Engineer: The binder covers a patch of a DUF1629 domain-containing protein from Bradyrhizobium septentrionale, where strands and loops mix hydrophobic, polar and charged side chains.

The target sequence is: MHNDNQKAPKERKPKARKFYILNERFGERPADFEVENLAVLRGGQGALAPPKGRRGFPAYPEVPRVVIGKLGRKASPPRDFELFHSYWLVSDPLKRLFEELDPDAFVFLTCDVRLADGSAGPIYWLCDVVRVIEAFDQRTSDELRKHRYRGLLGNTSLVFDDEAIGSARVFCTPHAVNIFADQSVKDACKQAGIRGAMFTPCFKE

The starting design, a helical 69-residue minibinder, is: MKAKDLIEEIEAAGLESAKDAEFALKKEYRHNKDKEVSKEEIKKLIDIVKKSDSDDAEDMIELLEEVLK

Predicted starting complex, target first:
């Protein structure tokens, strides 16, 4: 082939960033977490959730008391990442990793974590993602508004606006409550052996 | 519909009211992800969503009712 003599490097457009939906991996787990003082925290109303119309934590009258269900003497430790009401519970290693990766994306709330026998448990934090970005191109945004969230990930091709996202690694959007994370977050969690997180591609292979 | 597939649909919907349904479903089927979700369980999820204070609760209920068919 005559083209074997081409010495010029091929110019490449910058690769599009890869984003994932970050959520809890569904499956078996060593134990469940329960809120012991839910009635005090919510005044008897529902589950722990952000205040209507915003992210993050309301002003709770007490520290959330979280009880870890029975762990056998040889059971695996609880996972690092759990869906918990409308928030996440994250282990202390995962909290520190999130702070290293994207400190402005998250808020954390201290919990009083107890084992089933009442003794002090490992350190876990309530966690919410509070960075909201108009992160999609105009066509994607228009489609999402038009369809009232139907088919966000299943039927709508998502095109991210890299300029709007900038250096953010973790965010949500005004269009859905899903949390998006970039490749660096996925890779860091994998390298750290984080248990319980699932990263669902928002791109075709 | 298997539990894992319904969970994926709920997650993909992106609705604020989906969080309580997702949490309840994952807790119920954590040992049986390939089990078919019973109509009784779907009705329970609808009741949970009806008690939600979210503006999108009707959208989530519509999704769950379509699964009942």
């Amino acid at each position: 082939m005559h083209n074997d003599n081409q010495k010029a490097p091929k110019e490449r457009k910058p690769k599009a960033r890869k984003f994932y939906i970050l959520n809890e991996r569904f499956g078996e787990r060593p134990a469940d977490f329960e809120v012991e003082n839910l009635a005090v925290l919510r005044g008897g109303q529902g589950a722990l959730a952000p205040p209507k119309g915003r992210r993050g934590f309301p002003a709770y009258p007490e520290v959330p008391r979280v009880v870890i269900g029975k762990l056998g003497r040889k059971a695996s430790p609880p996972r690092d990442f759990e869906l918990f009401h409308s928030y996440w519970l994250v282990s202390d290693p995962l909290k520190r990793l999130f702070e290293e990766l994207d400190p402005d994306a998250f808020v954390f709330l201290t919990c009083d974590v107890r084992l089933a026998d009442g003794s002090a448990g490992p350190i876990y934090w309530l966690c919410d993602v509070v960075r909201v970005i108009e992160a999609f191109d105009q066509r994607t945004s228009d489609e999402l508004r038009k369809h009232r969230y139907r088919g966000l990930l299943g039927n709508t091709s998502l095109v991210f606006d890299d300029e709007a996202i900038g250096s953010a690694r973790v965010f949500c959007t005004p269009h859905a409550v899903n949390i998006f994370a970039d490749q660096s977050v996925k890779d860091a969690c994998k390298q750290a052996g984080i248990r319980g997180a699932m990263f669902t591609p928002c791109f075709k292979e | 519909m298997k539990a894992k597939d319904l969970i994926e649909e709920i997650e993909a919907a992106g609705l604020e009211s989906a969080k309580d349904a997702e949490f309840a479903l994952k807790k119920e089927y954590r040992h049986n992800k390939d089990k078919e979700v019973s109509k009784e369980e779907i009705k329970k999820l609808i009741d949970i969503v009806k008690k939600s204070d979210s503006d999108d609760a009707e959208d989530m209920i519509e999704l769950l009712e379509e699964v009942l068919k």

What holds them together?

Analyst: Every structure and binding effect here comes from prediction, not from experiment. The binder's first helix hydrogen-bonds through E11 to target N23 and N178, and its second lays F23 against target L83, F84 and H85. Salt bridges reach target residues such as E24, K52 and R148. Each new design is compared with the working design, the best so far.

Engineer: What does E22→S + D53→K do to the binder?

Analyst: It ranks worse. E22, in the second helix, hydrogen-bonds to target N23 and rests against L83; the shorter serine does neither and meets target F26 instead. Loop residue D53 only grazes target K52, and lysine there finds no stable partner. The binder also sits differently, so neither replacement can be singled out.

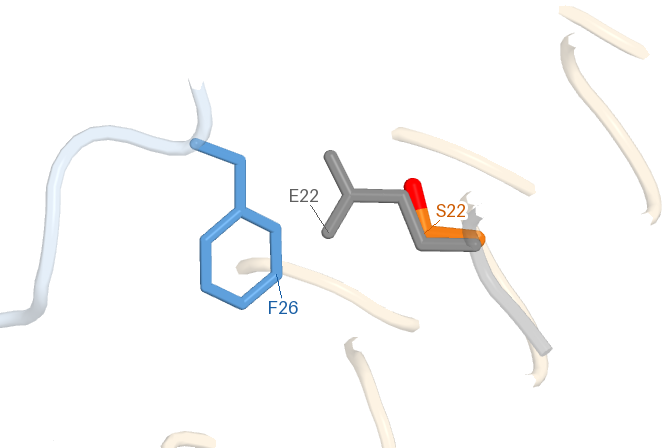
E22→S near target F26, with the old binder laid onto the new pose; old side chains are gray, new ones orange and target residues blue. These views use one predicted model apiece and draw its polar contacts as dashes; the text follows the consensus of the predictions, so the two can differ.

Engineer: How about L15→F + F23→N?

Analyst: That brings a large predicted loss, with no reliable placement of the binder. In the start, loop residue L15 leans on target Y149, while F23 covers target L83, F84 and H85. Small, polar asparagine is probably a poor substitute for that ring, though the added bulk at 15 may also matter.

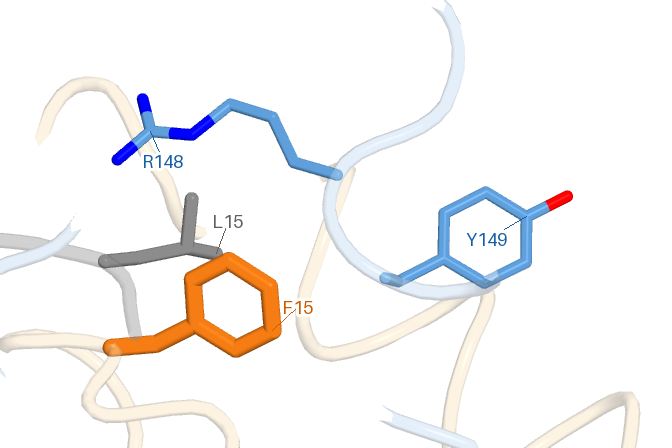
L15→F beside target R148 and Y149.

Engineer: And E11→P + L15→I?

Analyst: This ranks far lower, and its position on the target is uncertain. Proline cannot make E11's side-chain hydrogen bond to target N23, and it tends to disrupt helices. Isoleucine branches closer to the backbone than leucine, which could alter the fit against target Y149.

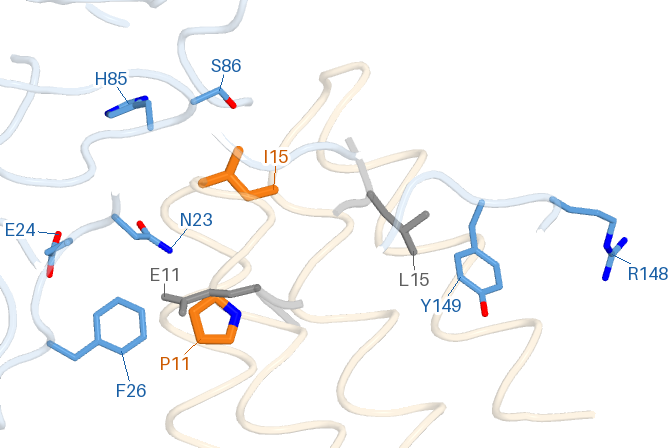
E11→P + L15→I with target N23, E24, F26, H85, S86, R148 and Y149.

Engineer: What happens with S17→P + E22→Q?

Analyst: The pair ranks better and gives the new working design. Loop position 17 has no lasting target contact before or after, though proline may stiffen the loop. Q22 keeps the hydrogen bond to target N23, sheds the charge and leaves target L83.

Nearby, binder E11 gains contact with target I21 and another hydrogen bond to N178. Binder K19 reaches target L83, while binder K26 loses its bond to the backbone of target E24. The firmer hold around E11 may explain the gain.

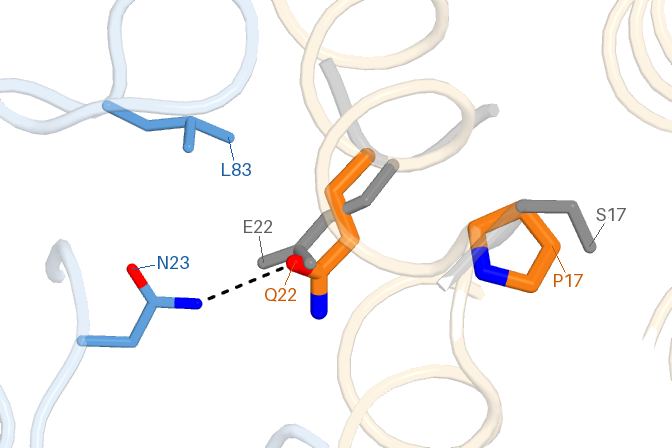
E22→Q + S17→P with target N23 and L83.

Engineer: Where does E11→F + A13→F + E62→Q land?

Analyst: Far below the working design. F11 keeps the backbone bond to target N178, but its ring cannot form glutamate's side-chain hydrogen bonds to N23 and N178. Binder Q22 also lets go of target N23.

F13 reaches target Y149 and R150, where alanine only brushes G151. Q62, in the fourth helix, trades a salt bridge with target R150 for a hydrogen bond to Y149. The new contacts apparently do not repay the lost polar ones.

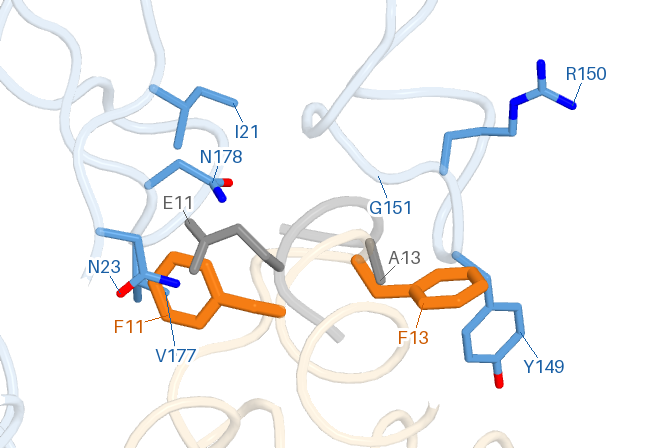
E11→F + A13→F among target I21, N23, Y149, R150, G151, V177 and N178.

Engineer: What about E11→H + A12→V + K26→F?

Analyst: A steep predicted loss, without a trustworthy pose. Histidine differs from E11 in shape and charge. A12 makes a backbone hydrogen bond with target L153, where valine might be cramped. Phenylalanine cannot reproduce K26's salt bridges to target E24 and E82. Any of these could be responsible.

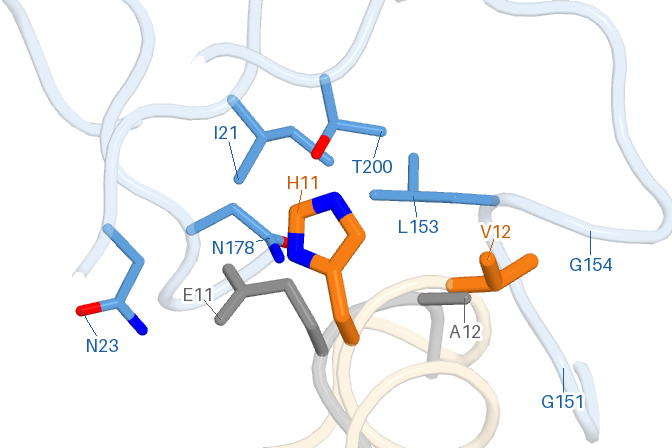
E11→H + A12→V laid onto the earlier design's pose, near target I21, N23, G151, L153, G154, N178 and T200.

Engineer: How does E11→N + A13→S compare?

Analyst: It ranks far worse, and no dependable binding arrangement emerges. Asparagine is polar, but shorter than glutamate and uncharged, so it may fail to bridge target N23 and N178. A13 has only a faint contact with target G151, which makes position 11 the likelier cause.

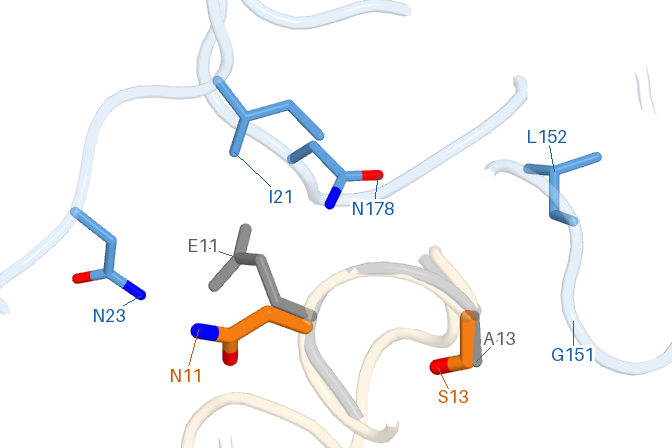
E11→N + A13→S laid onto the earlier design's pose, beside target I21, N23, G151, L152 and N178.

Engineer: What comes of E16→F + K19→M?

Analyst: The design ranks much lower. Loop position 16 touches target V177 with either side chain. K19 lies against target L83, S86 and W88, close to the positive R55. Methionine removes that like-charge pairing but exchanges W88 for Y87, and binder D59 gains a salt bridge to target R148. Losing W88 or glutamate's charge may matter, but the contacts leave the size of the drop unexplained.

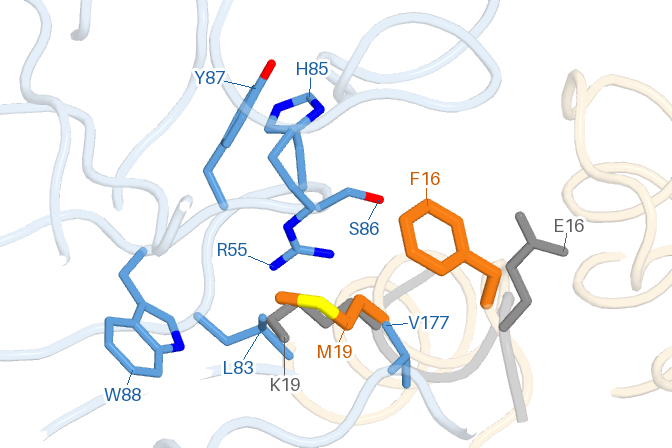
K19→M + E16→F with target R55, L83, H85, S86, Y87, W88 and V177.

Engineer: And F23→Y + H31→Y?

Analyst: That ranks worse. Y23 covers target L83, F84 and H85 just as phenylalanine does, and loop residue Y31 meets target R29 just as histidine does. With the partners unchanged, the contacts offer no reason.

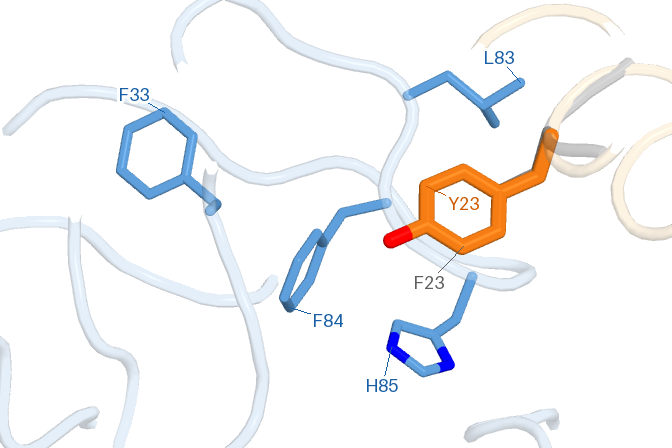
F23→Y beside target F33, L83, F84 and H85.

Engineer: How does A13→V + D20→E + D55→Y fare?

Analyst: It shows a large predicted loss. Lengthening D20, in the second helix, to glutamate gives up a hydrogen bond to target S86. V13 skims target N23 and N178 instead of G151. Loop position 55, previously without a steady partner, now sets a ring against target A47, A49, P50 and P51. The binder adopts another pose, so this new packing may come at the original interface's expense.

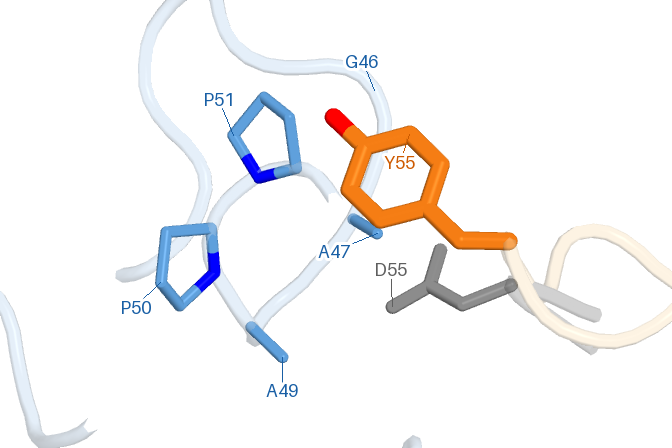
D55→Y near target G46, A47, A49, P50 and P51, with the old binder laid onto the new pose.

Engineer: What is the effect of E11→S + K33→V?

Analyst: It ranks far worse. Serine still hydrogen-bonds to target N23 and keeps the backbone bond to N178, but loses I21 and the side-chain bond to N178. In the loop after the second helix, V33 retains target G27 but not F26. Binder K19 leaves target W88, while binder D59 gains its bridge to R148. Both new side chains seem too short for their predecessors' contacts.

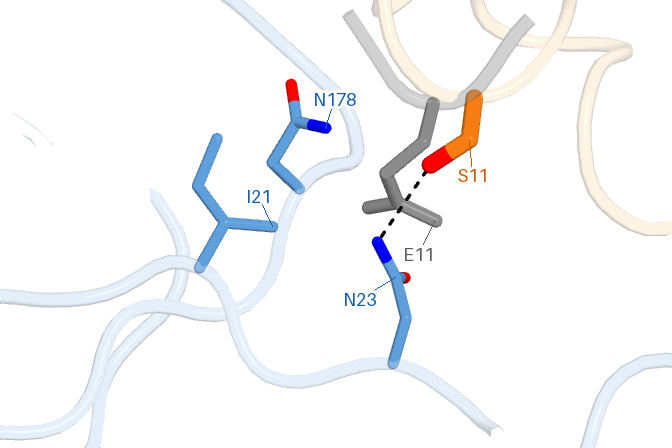
E11→S with target I21, N23 and N178.

Engineer: What about Q22→E + E41→Q?

Analyst: This ranks lower. Position 41, in the third helix, stays clear of the target. E22 keeps target N23 and regains L83, binder K26 recovers its bond to the target E24 backbone, and binder A13 meets Y149. However, binder E11 loses target I21 and a hydrogen bond to N178, and binder K19 loses W88. This largely reverses the earlier shift, suggesting that neutral glutamine at 22 helps E11 settle.

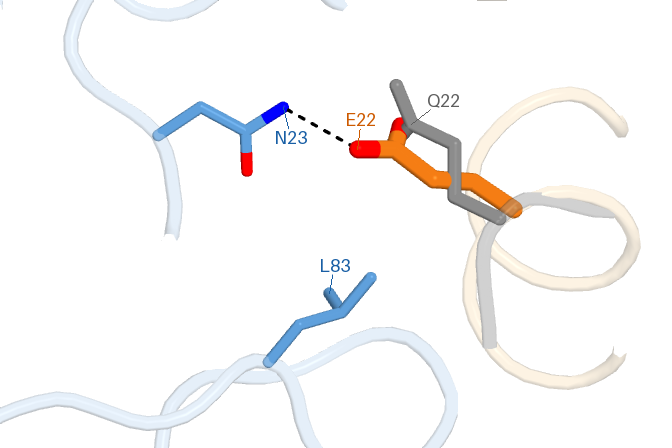
Q22→E beside target N23 and L83.

Engineer: And E16→R + D56→G?

Analyst: A heavy predicted loss. R16 stays on target V177 and adds a hydrogen bond to the backbone of P174. Glycine, though, removes D56's salt bridge to target R148 and may loosen the fourth helix. Binder K19 also slips off target W88. The charge reversal at 16 could contribute as well.

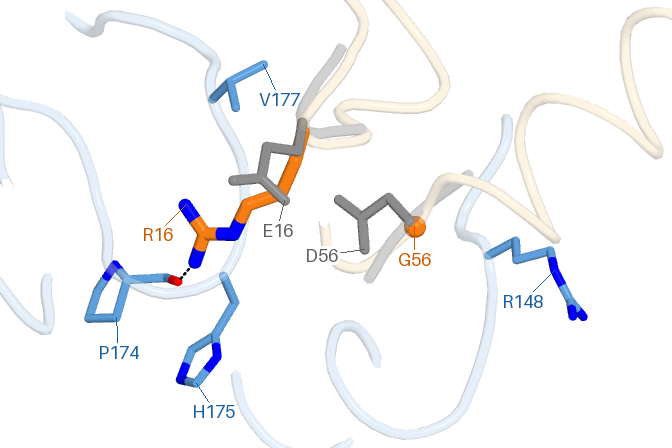
E16→R + D56→G with target R148, P174, H175 and V177.

Engineer: How does E16→P + F23→Y turn out?

Analyst: It ranks far lower. P16 still meets target V177, and Y23 keeps target L83, F84 and H85, but binder K19 loses L83 and W88. Proline may reshape the loop leading into the second helix, displacing that lysine.

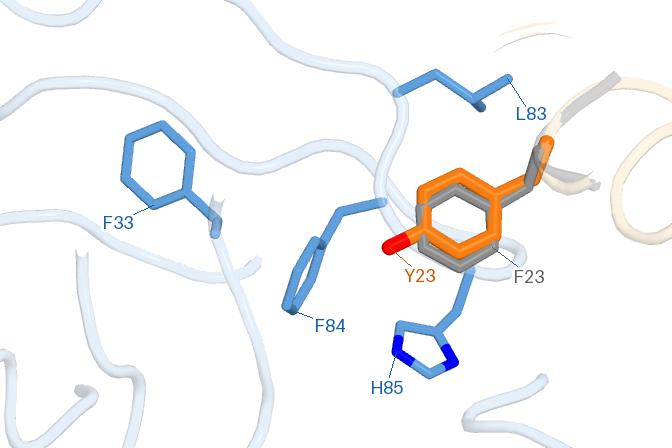
F23→Y against target F33, L83, F84 and H85.

Engineer: What does D20→L + F23→Y give?

Analyst: A predicted gain, and both replacements enter the working design. L20 surrenders the hydrogen bond to target S86 and only lightly touches A47, H85 and S86. Y23 keeps phenylalanine's partners. Since tyrosine also appears in designs that rank lower, leucine may be the useful change, perhaps by removing a charge beside the interface, but neither is tested alone.

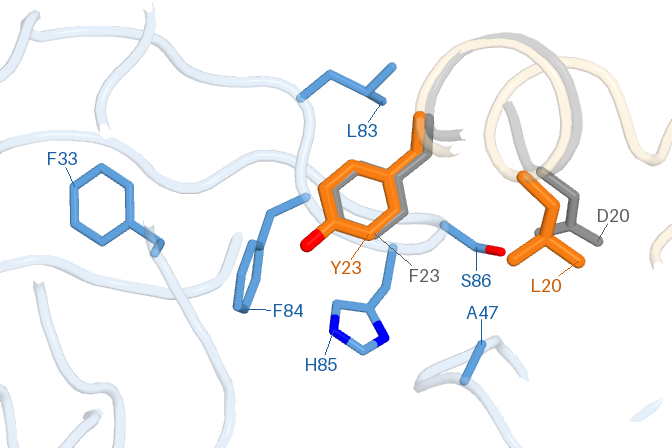
F23→Y + D20→L among target F33, A47, L83, F84, H85 and S86.

Engineer: What about E16→P + D59→E?

Analyst: That ranks worse. Proline again keeps target V177. D59, in the fourth helix, forms a salt bridge with target R148 and rests on Y149, whereas glutamate merely grazes them and H147. The same charge on a longer side chain seems to fit less well, although proline may share the blame.

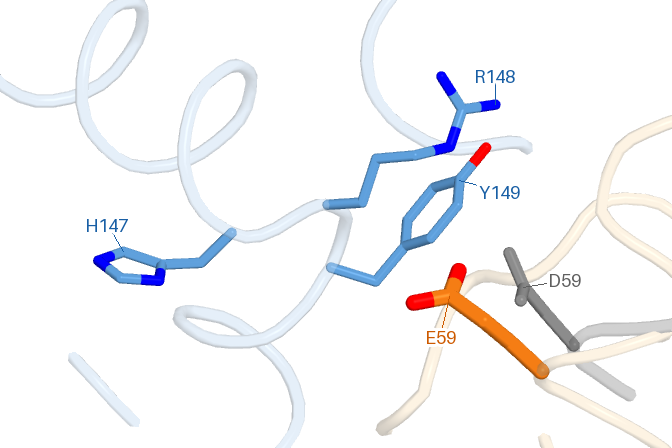
D59→E near target H147, R148 and Y149.

Engineer: And A13→S + H31→Y + K33→L?

Analyst: This ranks higher and becomes the working design. S13 settles against target Y149, which alanine only brushes. Y31 lies against target R29, where H31 by now has no stable contact. L33 covers target F26 as well as G27, a sensible setting for a hydrophobic side chain. Binder E16 loses target V177.

The added packing plausibly explains the gain. Still, S13 and Y31 each appear in lower-ranking designs too, so the credit stays with the combination.

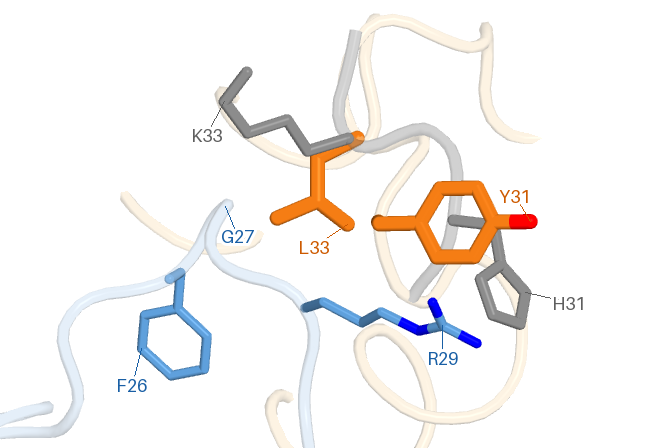
K33→L + H31→Y beside target F26, G27 and R29.

Engineer: Which design is best overall?

Analyst: That last one, which ranks far better than the start and has a confidently predicted interface. It carries A13→S + S17→P + D20→L + E22→Q + F23→Y + H31→Y + K33→L.

Its sequence is: MKAKDLIEEIEASGLEPAKLAQYALKKEYRYNLDKEVSKEEIKKLIDIVKKSDSDDAEDMIELLEEVLK

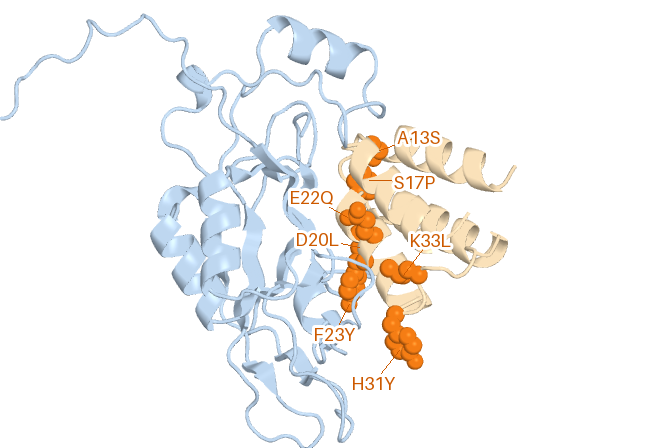
The whole final complex, with the target pale blue, the binder pale orange and side chains that differ from the start as orange spheres.

Engineer: So what does this target want from a binder?

Analyst: The predictions favor glutamate at binder position 11, reaching target I21, N23 and N178, with neutral glutamine at 22 also bonding to N23. They favor an aromatic ring at 23 over target L83, F84 and H85, leucine at 15 against Y149, and leucine at 33 on F26 and G27. Serine at 13, proline at 17, leucine at 20 and tyrosine at 31 belong to favored combinations.

Lysine at 19 lies along target L83, S86 and W88, lysine at 26 pairs with E24 and E82, and aspartates at 56 and 59 meet R148.

The predictions argue against replacing binder E11 or E16, shrinking 22 or 23, or disturbing the acids facing target R148. These lessons come from combined replacements, so each is an inference.